Biochemist: The target is nucleotide-binding oligomerization domain-containing protein 1 from Hondaea fermentalgiana: MMSDEDELNLLIEAIKNGETETSLYLNNIGDEGATALANALANNASLQTLSLSYNIIGDEGATALANALASNESLQTLK

The starting nanobody, numbered sequentially along its chain, is: QVQLVESGGGLVQAGGSLRLSCAASRRTGKIVAMAWFRQAPGKEREFVAKIKWDGGSTTYGDSVKGRFTISRDNAEYLVYLQMDSLKPEDTAVYYCAALVLEESPRGEYLNDYWGQGTQVTVSS

Structure prediction before any mutation:
Amino acid sequence: MMSDEDELNLLIEAIKNGETETSLYLNNIGDEGATALANALANNASLQTLSLSYNIIGDEGATALANALASNESLQTLK
Amino acid sequence: QVQLVESGGGLVQAGGSLRLSCAASRRTGKIVAMAWFRQAPGKEREFVAKIKWDGGSTTYGDSVKGRFTISRDNAEYLVYLQMDSLKPEDTAVYYCAALVLEESPRGEYLNDYWGQGTQVTVSS
Repeated sequence: MMSDEDELNLLIEAIKNGETETSLYLNNIGDEGATALANALANNASLQTLSLSYNIIGDEGATALANALASNESLQTLK
Repeated sequence: QVQLVESGGGLVQAGGSLRLSCAASRRTGKIVAMAWFRQAPGKEREFVAKIKWDGGSTTYGDSVKGRFTISRDNAEYLVYLQMDSLKPEDTAVYYCAALVLEESPRGEYLNDYWGQGTQVTVSS
């Protein structure tokens, strides 16, 4: 059985492992999770498609993600 | 990889009921969850309901709690949305989605799949 936390960890690890696409929806990512995701995105050069449909992300987390996306040059599609 | 097909949409009077169905086919990978979303014209897509495939736990959006019920048929990979006490505000295109655990040479990852949608119109 896969928990919401397991799903978020799978997303982050897929990014770190160099996948070109991955998705997560309906997860309470929170500020801490969004920061971890932002760090993975900032260091990533392979991910082209990321789908984050309807996740709960706090204000600080959303800011961290926006900063990481501004520096990321590989991502072509954010859903 | 998963292909999703919705059915059951239509026109219904306020206070009425509809049942939507979604069939998952061409399944590779492991379905982790299936969900319904909706989008009314000029509005952002809205979460409606989710069911985890293992264990069957459900989650509902605030606007539909108590009126809508998500359920599944494990063996046939079908998901249903029973919509009761319908309001004009429920008018939207309803989309079925699946979150799927897939594998590549680099490891496991999650990907999502979406149906093309079915129209629900609730007249006052």

Structural biologist: All structures and binding changes here are computed, not measured.

Biochemist: Tell me whether K52R/N111K affects how the nanobody binds.

Structural biologist: It seems to: predicted binding improves, and both changes carry forward. In CDR2, Arg52 keeps lysine's salt bridges to the target's Asp4 and Glu7 and its hydrogen bond to the Met2 backbone. In CDR3, Lys111 trades asparagine's hydrogen bonds to the target's Glu21 and Ser23 for packing and a salt bridge with Glu21. That charge pairing may help, but neither change is tested alone.

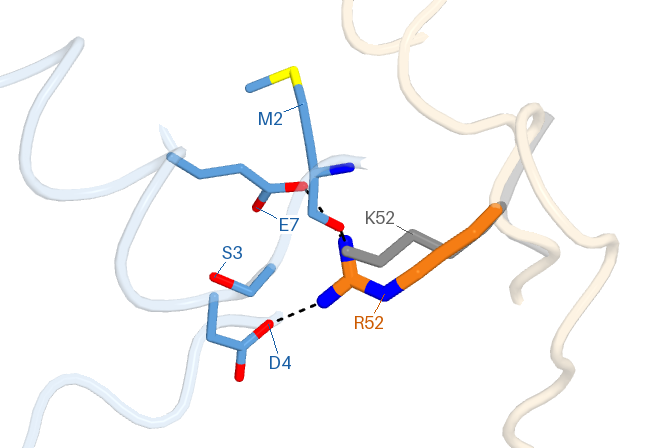
K52R beside the target's Met2, Asp4 and Glu7, with the old side chain gray, the new one orange and target residues blue. Throughout, dashed lines are the polar contacts of just the one model drawn; some don't hold up in repeat predictions, and the text doesn't count them.

Biochemist: How does A98F/E108W change affinity?

Structural biologist: It probably lowers it relative to the best design so far. In CDR3, Ala98 grazes the target's Tyr25, while Phe98 finds no steady partner. Trp108, like the glutamate before it, only brushes the target's Leu10 and Ala14, and the binder's Asp54 loses its packing on Met1. The added bulk appears to buy nothing.

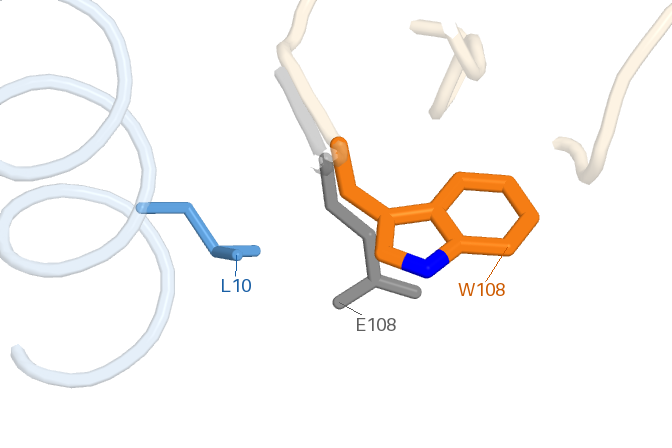
E108W near the target's Leu10.

Biochemist: With A35P, would you call the binder stronger or weaker?

Structural biologist: Stronger, by prediction, so it stays. In CDR1, Ala35 packs on the target's Tyr25, and proline reaches Leu26 as well. The binder's Trp114 also gains packing on Tyr25. A compact nonpolar ring plausibly suits this hydrophobic patch.

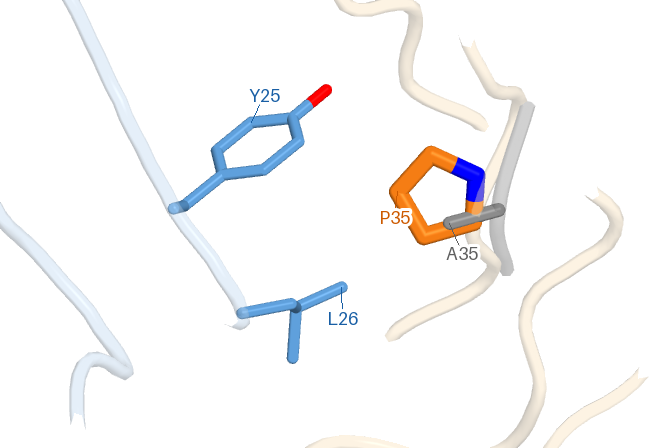
A35P with the target's Tyr25 and Leu26.

Biochemist: Good or bad for binding: R106Y?

Structural biologist: Bad, the model suggests. Arg106 in CDR3 lies along the target's Asn17, Gly18 and Glu19, with a backbone hydrogen bond to Asn17 and a salt bridge to Glu19. Tyrosine keeps only the packing on Gly18 and Glu19, and the binder's Leu99 loses contact with Leu24. This acidic spot seems to prefer a positive charge.

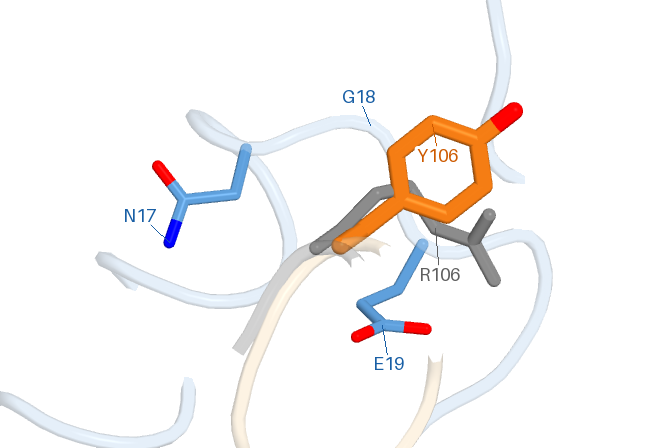
R106Y with the target's Asn17, Gly18 and Glu19.

Biochemist: What does G55L/A98P do to binding?

Structural biologist: It weakens predicted binding. Leu55 in CDR2 packs on the target's Met1, which glycine hardly reaches, but Pro98 loses the backbone hydrogen bond that alanine now makes to Tyr25. The binder's Phe37 gains packing on Tyr25, while its Leu99 and Leu101 let go of Leu24 and Leu10. Proline may distort CDR3, though either change could be responsible.

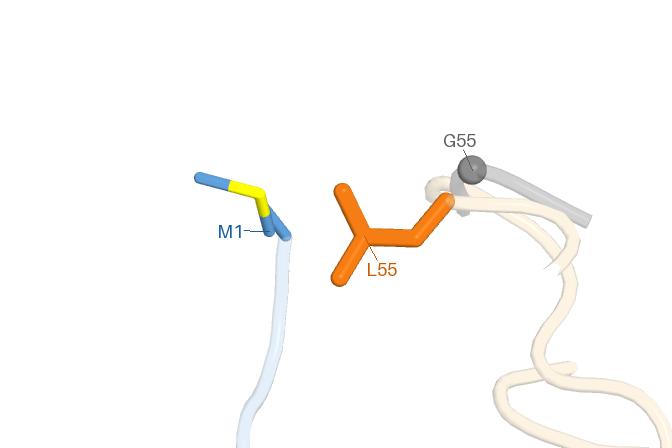
G55L beside the target's Met1.

Biochemist: Tell me whether E108W alone affects binding.

Structural biologist: It seems to: modelled binding weakens. Both side chains merely skim the target's Leu10 and Ala14, so the contacts don't explain the drop.

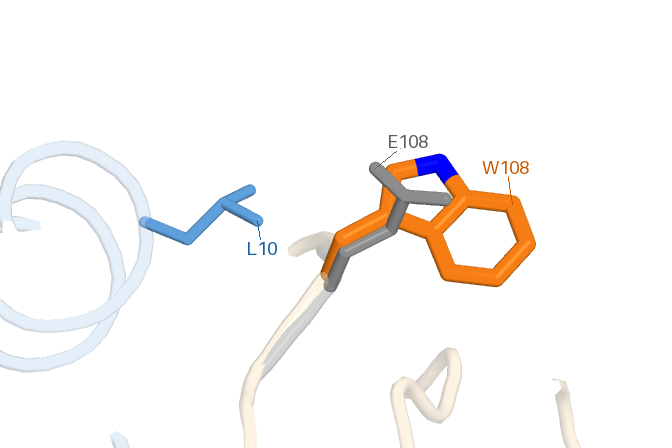
E108W and the target's Leu10.

Biochemist: How does E108Y/L110P change affinity?

Structural biologist: It probably lowers it. Tyr108 stays on the fringe of the target's Leu10 and Ala14. Pro110 in CDR3 keeps leucine's backbone hydrogen bonds to the target's Thr22 and Ser23, but packs on Leu10 and Leu11 instead of Glu7 and Leu10. That shift might fit the helix less well, though the pair leaves the cause open.

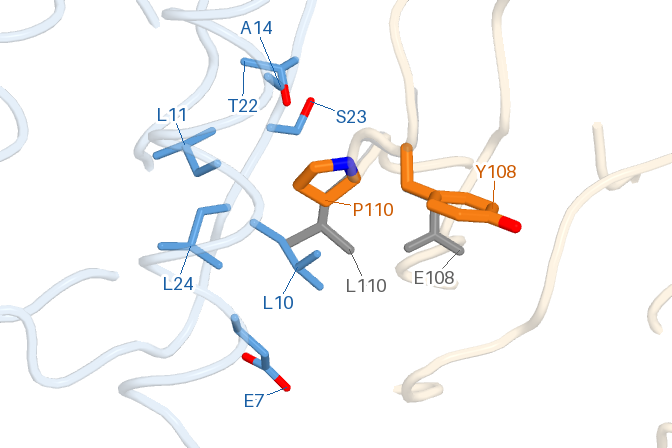
E108Y/L110P with the target's Glu7, Leu10, Leu11, Ala14, Thr22 and Ser23.

Biochemist: Would R106L/Y109F give a stronger or weaker binder?

Structural biologist: A weaker one, by prediction. Leu106 still packs on the target's Gly18 and Glu19 but loses the Asn17 contacts and the Glu19 salt bridge. Phe109, also in CDR3, keeps tyrosine's packing on Glu19 and adds Glu21. The resemblance to R106Y makes the missing arginine my main suspect.

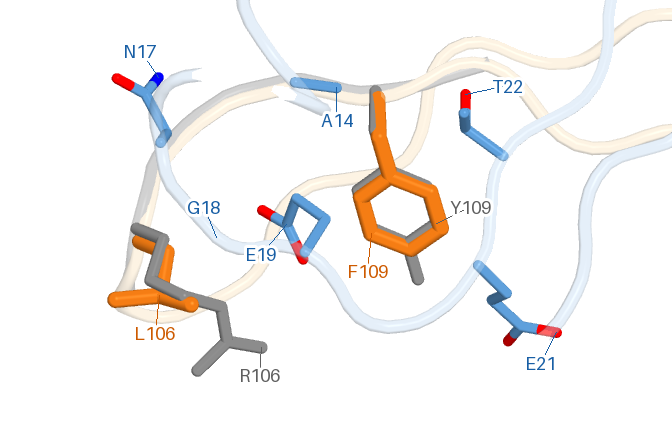
R106L/Y109F with the target's Asn17, Gly18, Glu19 and Glu21.

Biochemist: Good or bad for binding: L101F/E108K?

Structural biologist: Very bad, in the prediction. Beforehand, Leu101 in CDR3 packs on the target's Leu10, with Glu108 at that contact's edge. Afterwards, the model cannot place the binder reliably. Crowding by phenylalanine or the charge reversal could be responsible, but there are no dependable contacts to tell us.

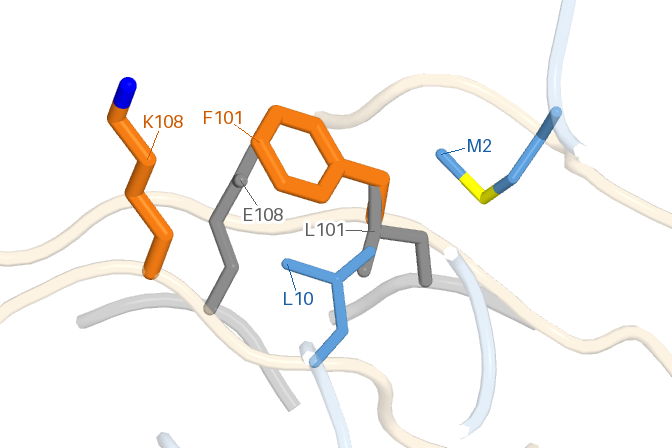
L101F/E108K with the target's Met2 and Leu10.

Biochemist: What does D112N do to binding?

Structural biologist: It greatly weakens predicted binding, leaving no trustworthy arrangement of the complex. Asp112 in CDR3 hydrogen-bonds to the target's Ser23 through both side chain and backbone, and packs on Ser23 and Tyr25. Asparagine is nearly the same size, so I infer that the carboxylate matters, perhaps as a strong hydrogen-bond acceptor.

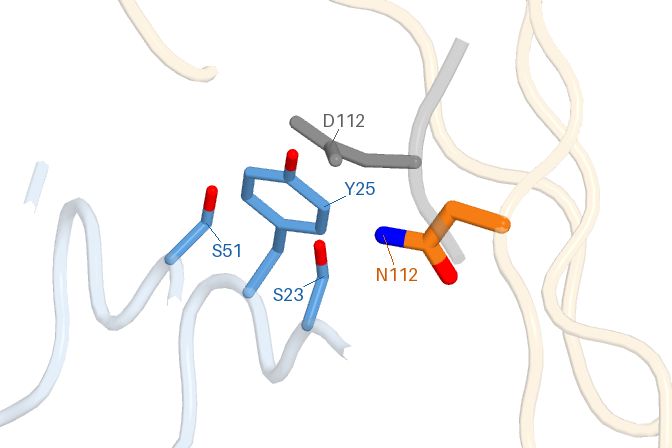
D112N with the target's Ser23, Tyr25 and Ser51.

Biochemist: Tell me whether A33K affects binding.

Structural biologist: It seems to: predicted binding improves greatly, and this becomes the best design so far. Ala33 in CDR1 has no lasting contact. Lysine forms a salt bridge with the target's Glu7, hydrogen-bonds to the backbone of Tyr25 and Leu26, and packs on Tyr25. It appears to fill an unused site where an acid and backbone carbonyls can share one ammonium group.

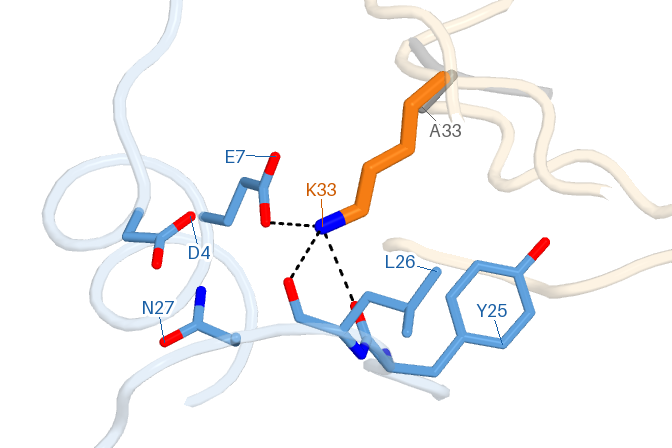
A33K with the target's Glu7, Tyr25 and Leu26.

Biochemist: How does P35I/S104N change affinity?

Structural biologist: It probably lowers it. Asn104 in CDR3 keeps serine's hydrogen bond to the target's Glu19. Ile35 holds Leu26 but loses Tyr25, the binder's Phe37 switches from Leu26 to Tyr25, and its Lys50 loses a hydrogen bond to the Leu26 backbone. The branched side chain may disturb this patch, though it isn't tested alone.

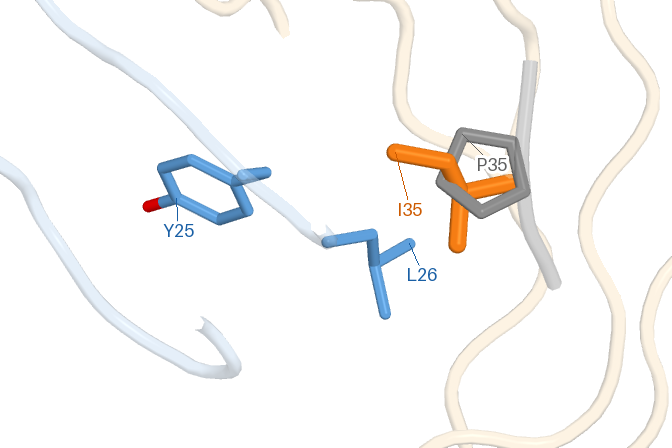
P35I with the target's Tyr25 and Leu26.

Biochemist: With only E108Y, is the binder stronger or weaker?

Structural biologist: Neither; its predicted binding is comparable, and the change isn't kept. Tyrosine, like glutamate, scarcely meets the target's Leu10 and Ala14. That casts more suspicion on L110P in the earlier pair, although the surrounding design has since changed.

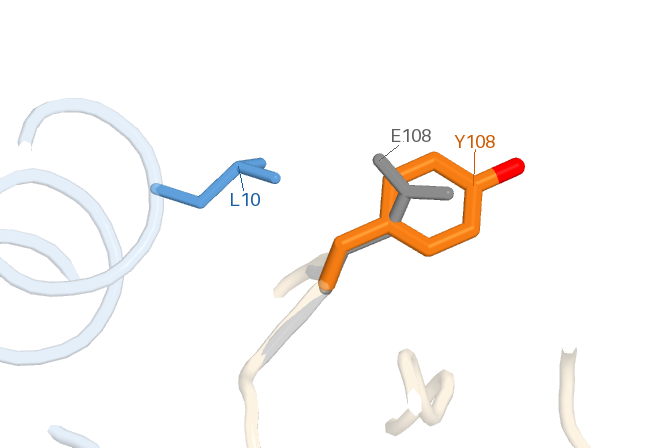
E108Y near the target's Leu10.

Biochemist: Good or bad for binding: V32D?

Structural biologist: Neither, the model suggests, so valine stays. Val32 in CDR1 packs on the target's Met2 and Glu7. Aspartate keeps the Met2 contact but puts a negative charge near Glu7. The binder's Lys33 and Arg52 might offset the repulsion.

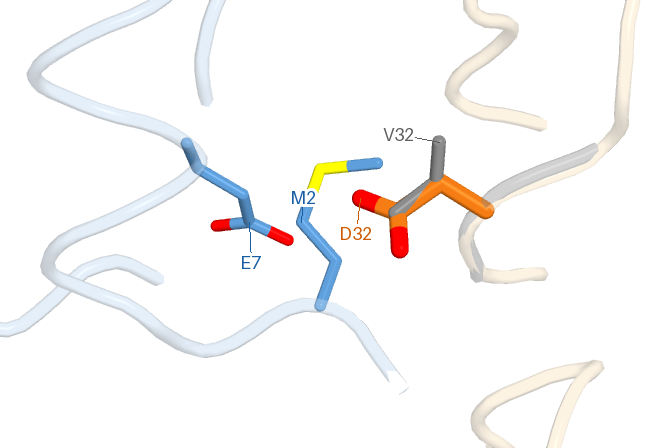
V32D with the target's Met2 and Glu7.

Biochemist: What does D112Y do to binding?

Structural biologist: It sharply weakens predicted binding, and no reliable complex emerges. Aspartate's hydrogen bond to the target's Ser23 and packing on Ser23 and Tyr25 have no visible replacement. With both a similar amide and a large aromatic faring badly, the site seems to want a small acid.

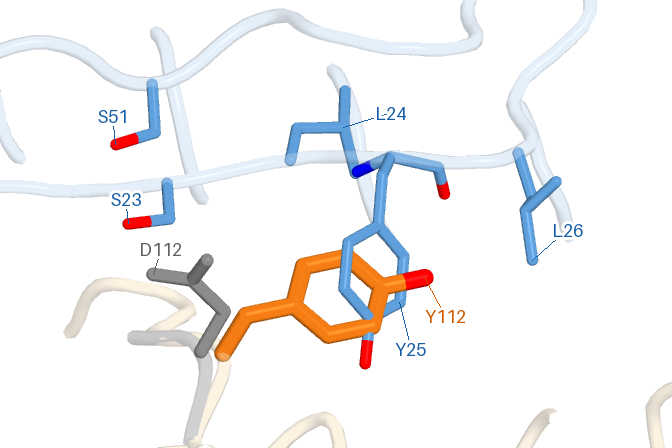
D112Y laid onto the earlier design's pose, with the target's Ser23, Tyr25 and Ser51.

Biochemist: Tell me whether P35A/E108Y affects binding.

Structural biologist: It seems to: predicted binding improves, and both changes carry forward. The restored Ala35 only brushes the target's Tyr25 and Leu26, where proline packs, and Tyr108 stays peripheral. Elsewhere, the binder's Lys33 gains packing on Glu7, its Arg52 packs on Ser3, and its Ala97 makes a backbone hydrogen bond to Tyr25. Its Lys50 loses the hydrogen bond to Leu26, and its Trp114 leaves Tyr25. Since E108Y alone is neutral, the gain likely comes from P35A or the combination. Proline's earlier advantage may not hold once Lys33 shares that patch.

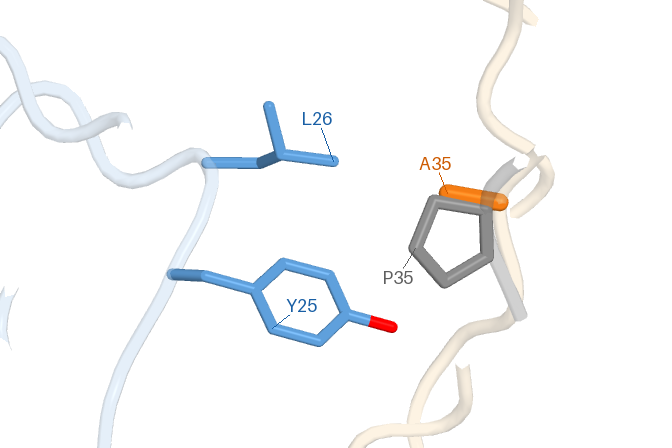
P35A with the target's Tyr25 and Leu26.

Biochemist: How does L99V change affinity?

Structural biologist: It probably lowers it a great deal. Leu99 in CDR3 packs on the target's Leu24 and Tyr25 and makes a backbone hydrogen bond to Tyr25, which valine only grazes. The binder's Lys33 shifts its packing from Glu7 and Tyr25 to Leu26, and its Ala97 loses the bond to Tyr25. Backbone hydrogen bonds gained from its Lys50 to Leu26 and its Asp112 to Ser23 don't compensate. Leucine's extra reach appears essential to the fit.

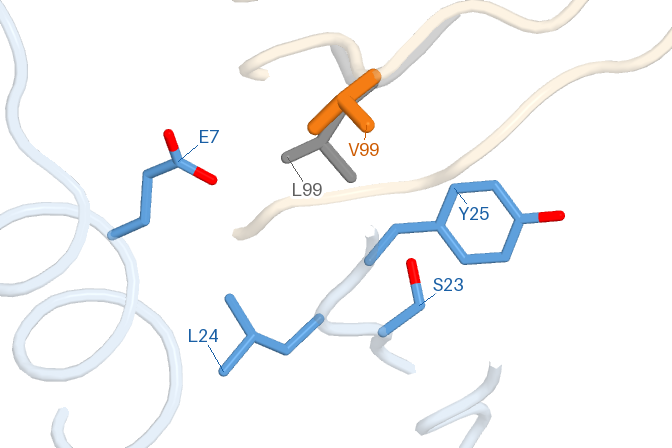
L99V with the target's Glu7, Ser23, Leu24 and Tyr25.

Biochemist: Would G107P give a stronger or weaker binder?

Structural biologist: Much weaker, by prediction, with no dependable placement on the target. Gly107 in CDR3 hardly meets the target's Glu19, so direct contacts explain little. Glycine may allow a backbone turn that proline forbids, positioning the binder's Arg106 and Tyr109.

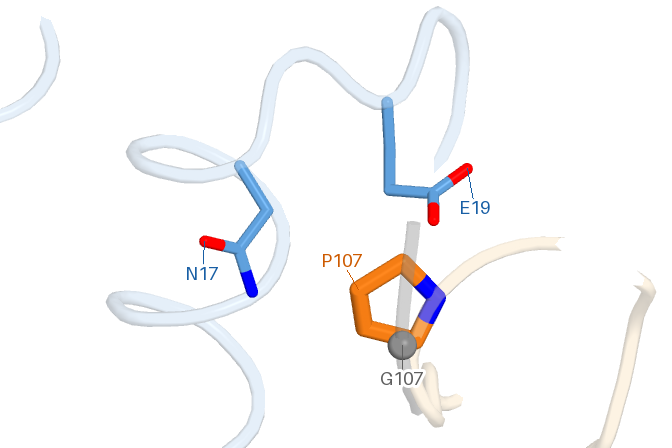
G107P with the target's Asn17 and Glu19.

Biochemist: Good or bad for binding: D54E/K111N?

Structural biologist: Bad, the model suggests. Glu54 in CDR2 keeps the packing on the target's Met1 and adds a hydrogen bond to its backbone. Asn111 regains hydrogen bonds to Glu21 and Ser23 but gives up the salt bridge and packing with Glu21. The binder's Lys50 recovers its bond to Leu26, while its Lys33 stops packing on Glu7. This fits the first trial in favoring Lys111, though again the changes are paired.

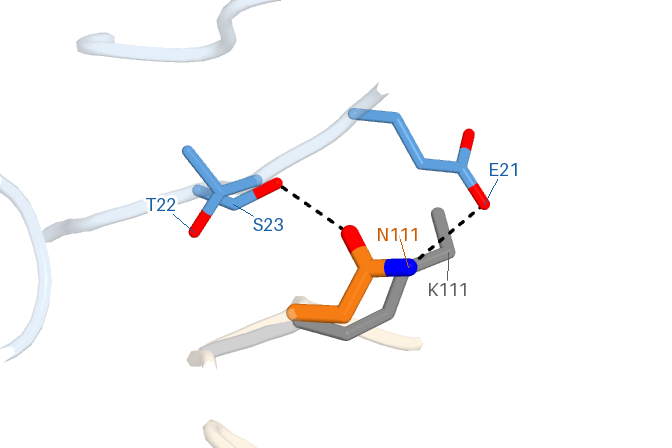
K111N with the target's Glu21, Thr22 and Ser23.

Biochemist: Which design is best overall, and what does this target want?

Structural biologist: The best carries A33K/K52R/E108Y/N111K, has a confidently modelled interface, and is predicted to bind far better than the start: QVQLVESGGGLVQAGGSLRLSCAASRRTGKIVKMAWFRQAPGKEREFVAKIRWDGGSTTYGDSVKGRFTISRDNAEYLVYLQMDSLKPEDTAVYYCAALVLEESPRGYYLKDYWGQGTQVTVSS

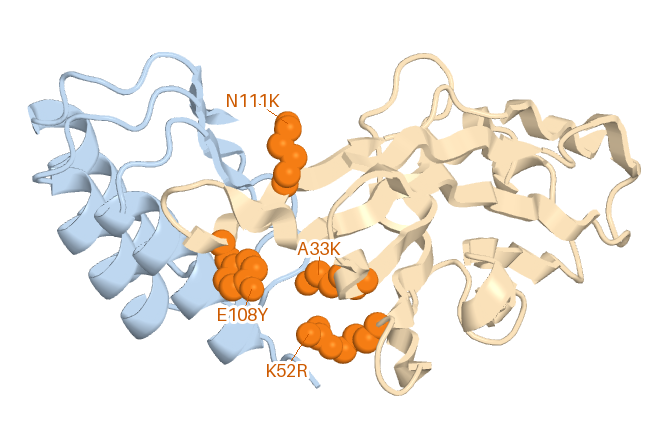
The final complex, with the target pale blue, the binder pale orange and side chains that differ from the start as orange spheres.

The predictions favor long, positive side chains facing the target's acids: Lys33 at Glu7, Arg52 at Asp4 and Glu7, Arg106 at Glu19 and Lys111 at Glu21. Single changes support Lys33 and Arg106 most clearly.

They also favor a close fit along the target's Thr22 to Leu26. The binder's Leu99 supplies hydrophobic reach, Asp112 offers a small acid to Ser23, and positions 97 to 99 and 110 make backbone hydrogen bonds. The binder's Phe37, Phe47 and Lys50 cover the target's Leu26, while its Leu101 and Leu110 cover Leu10. Position 35 does best small, and 107 as glycine.

The modelled results argue against shortening Leu99, replacing Asp112, removing the charge at 106, or putting proline at 107 or tryptophan at 108. Prolines at 98 and 110 and larger aromatics at 98 and 101 also look unpromising, though they appear only alongside other changes.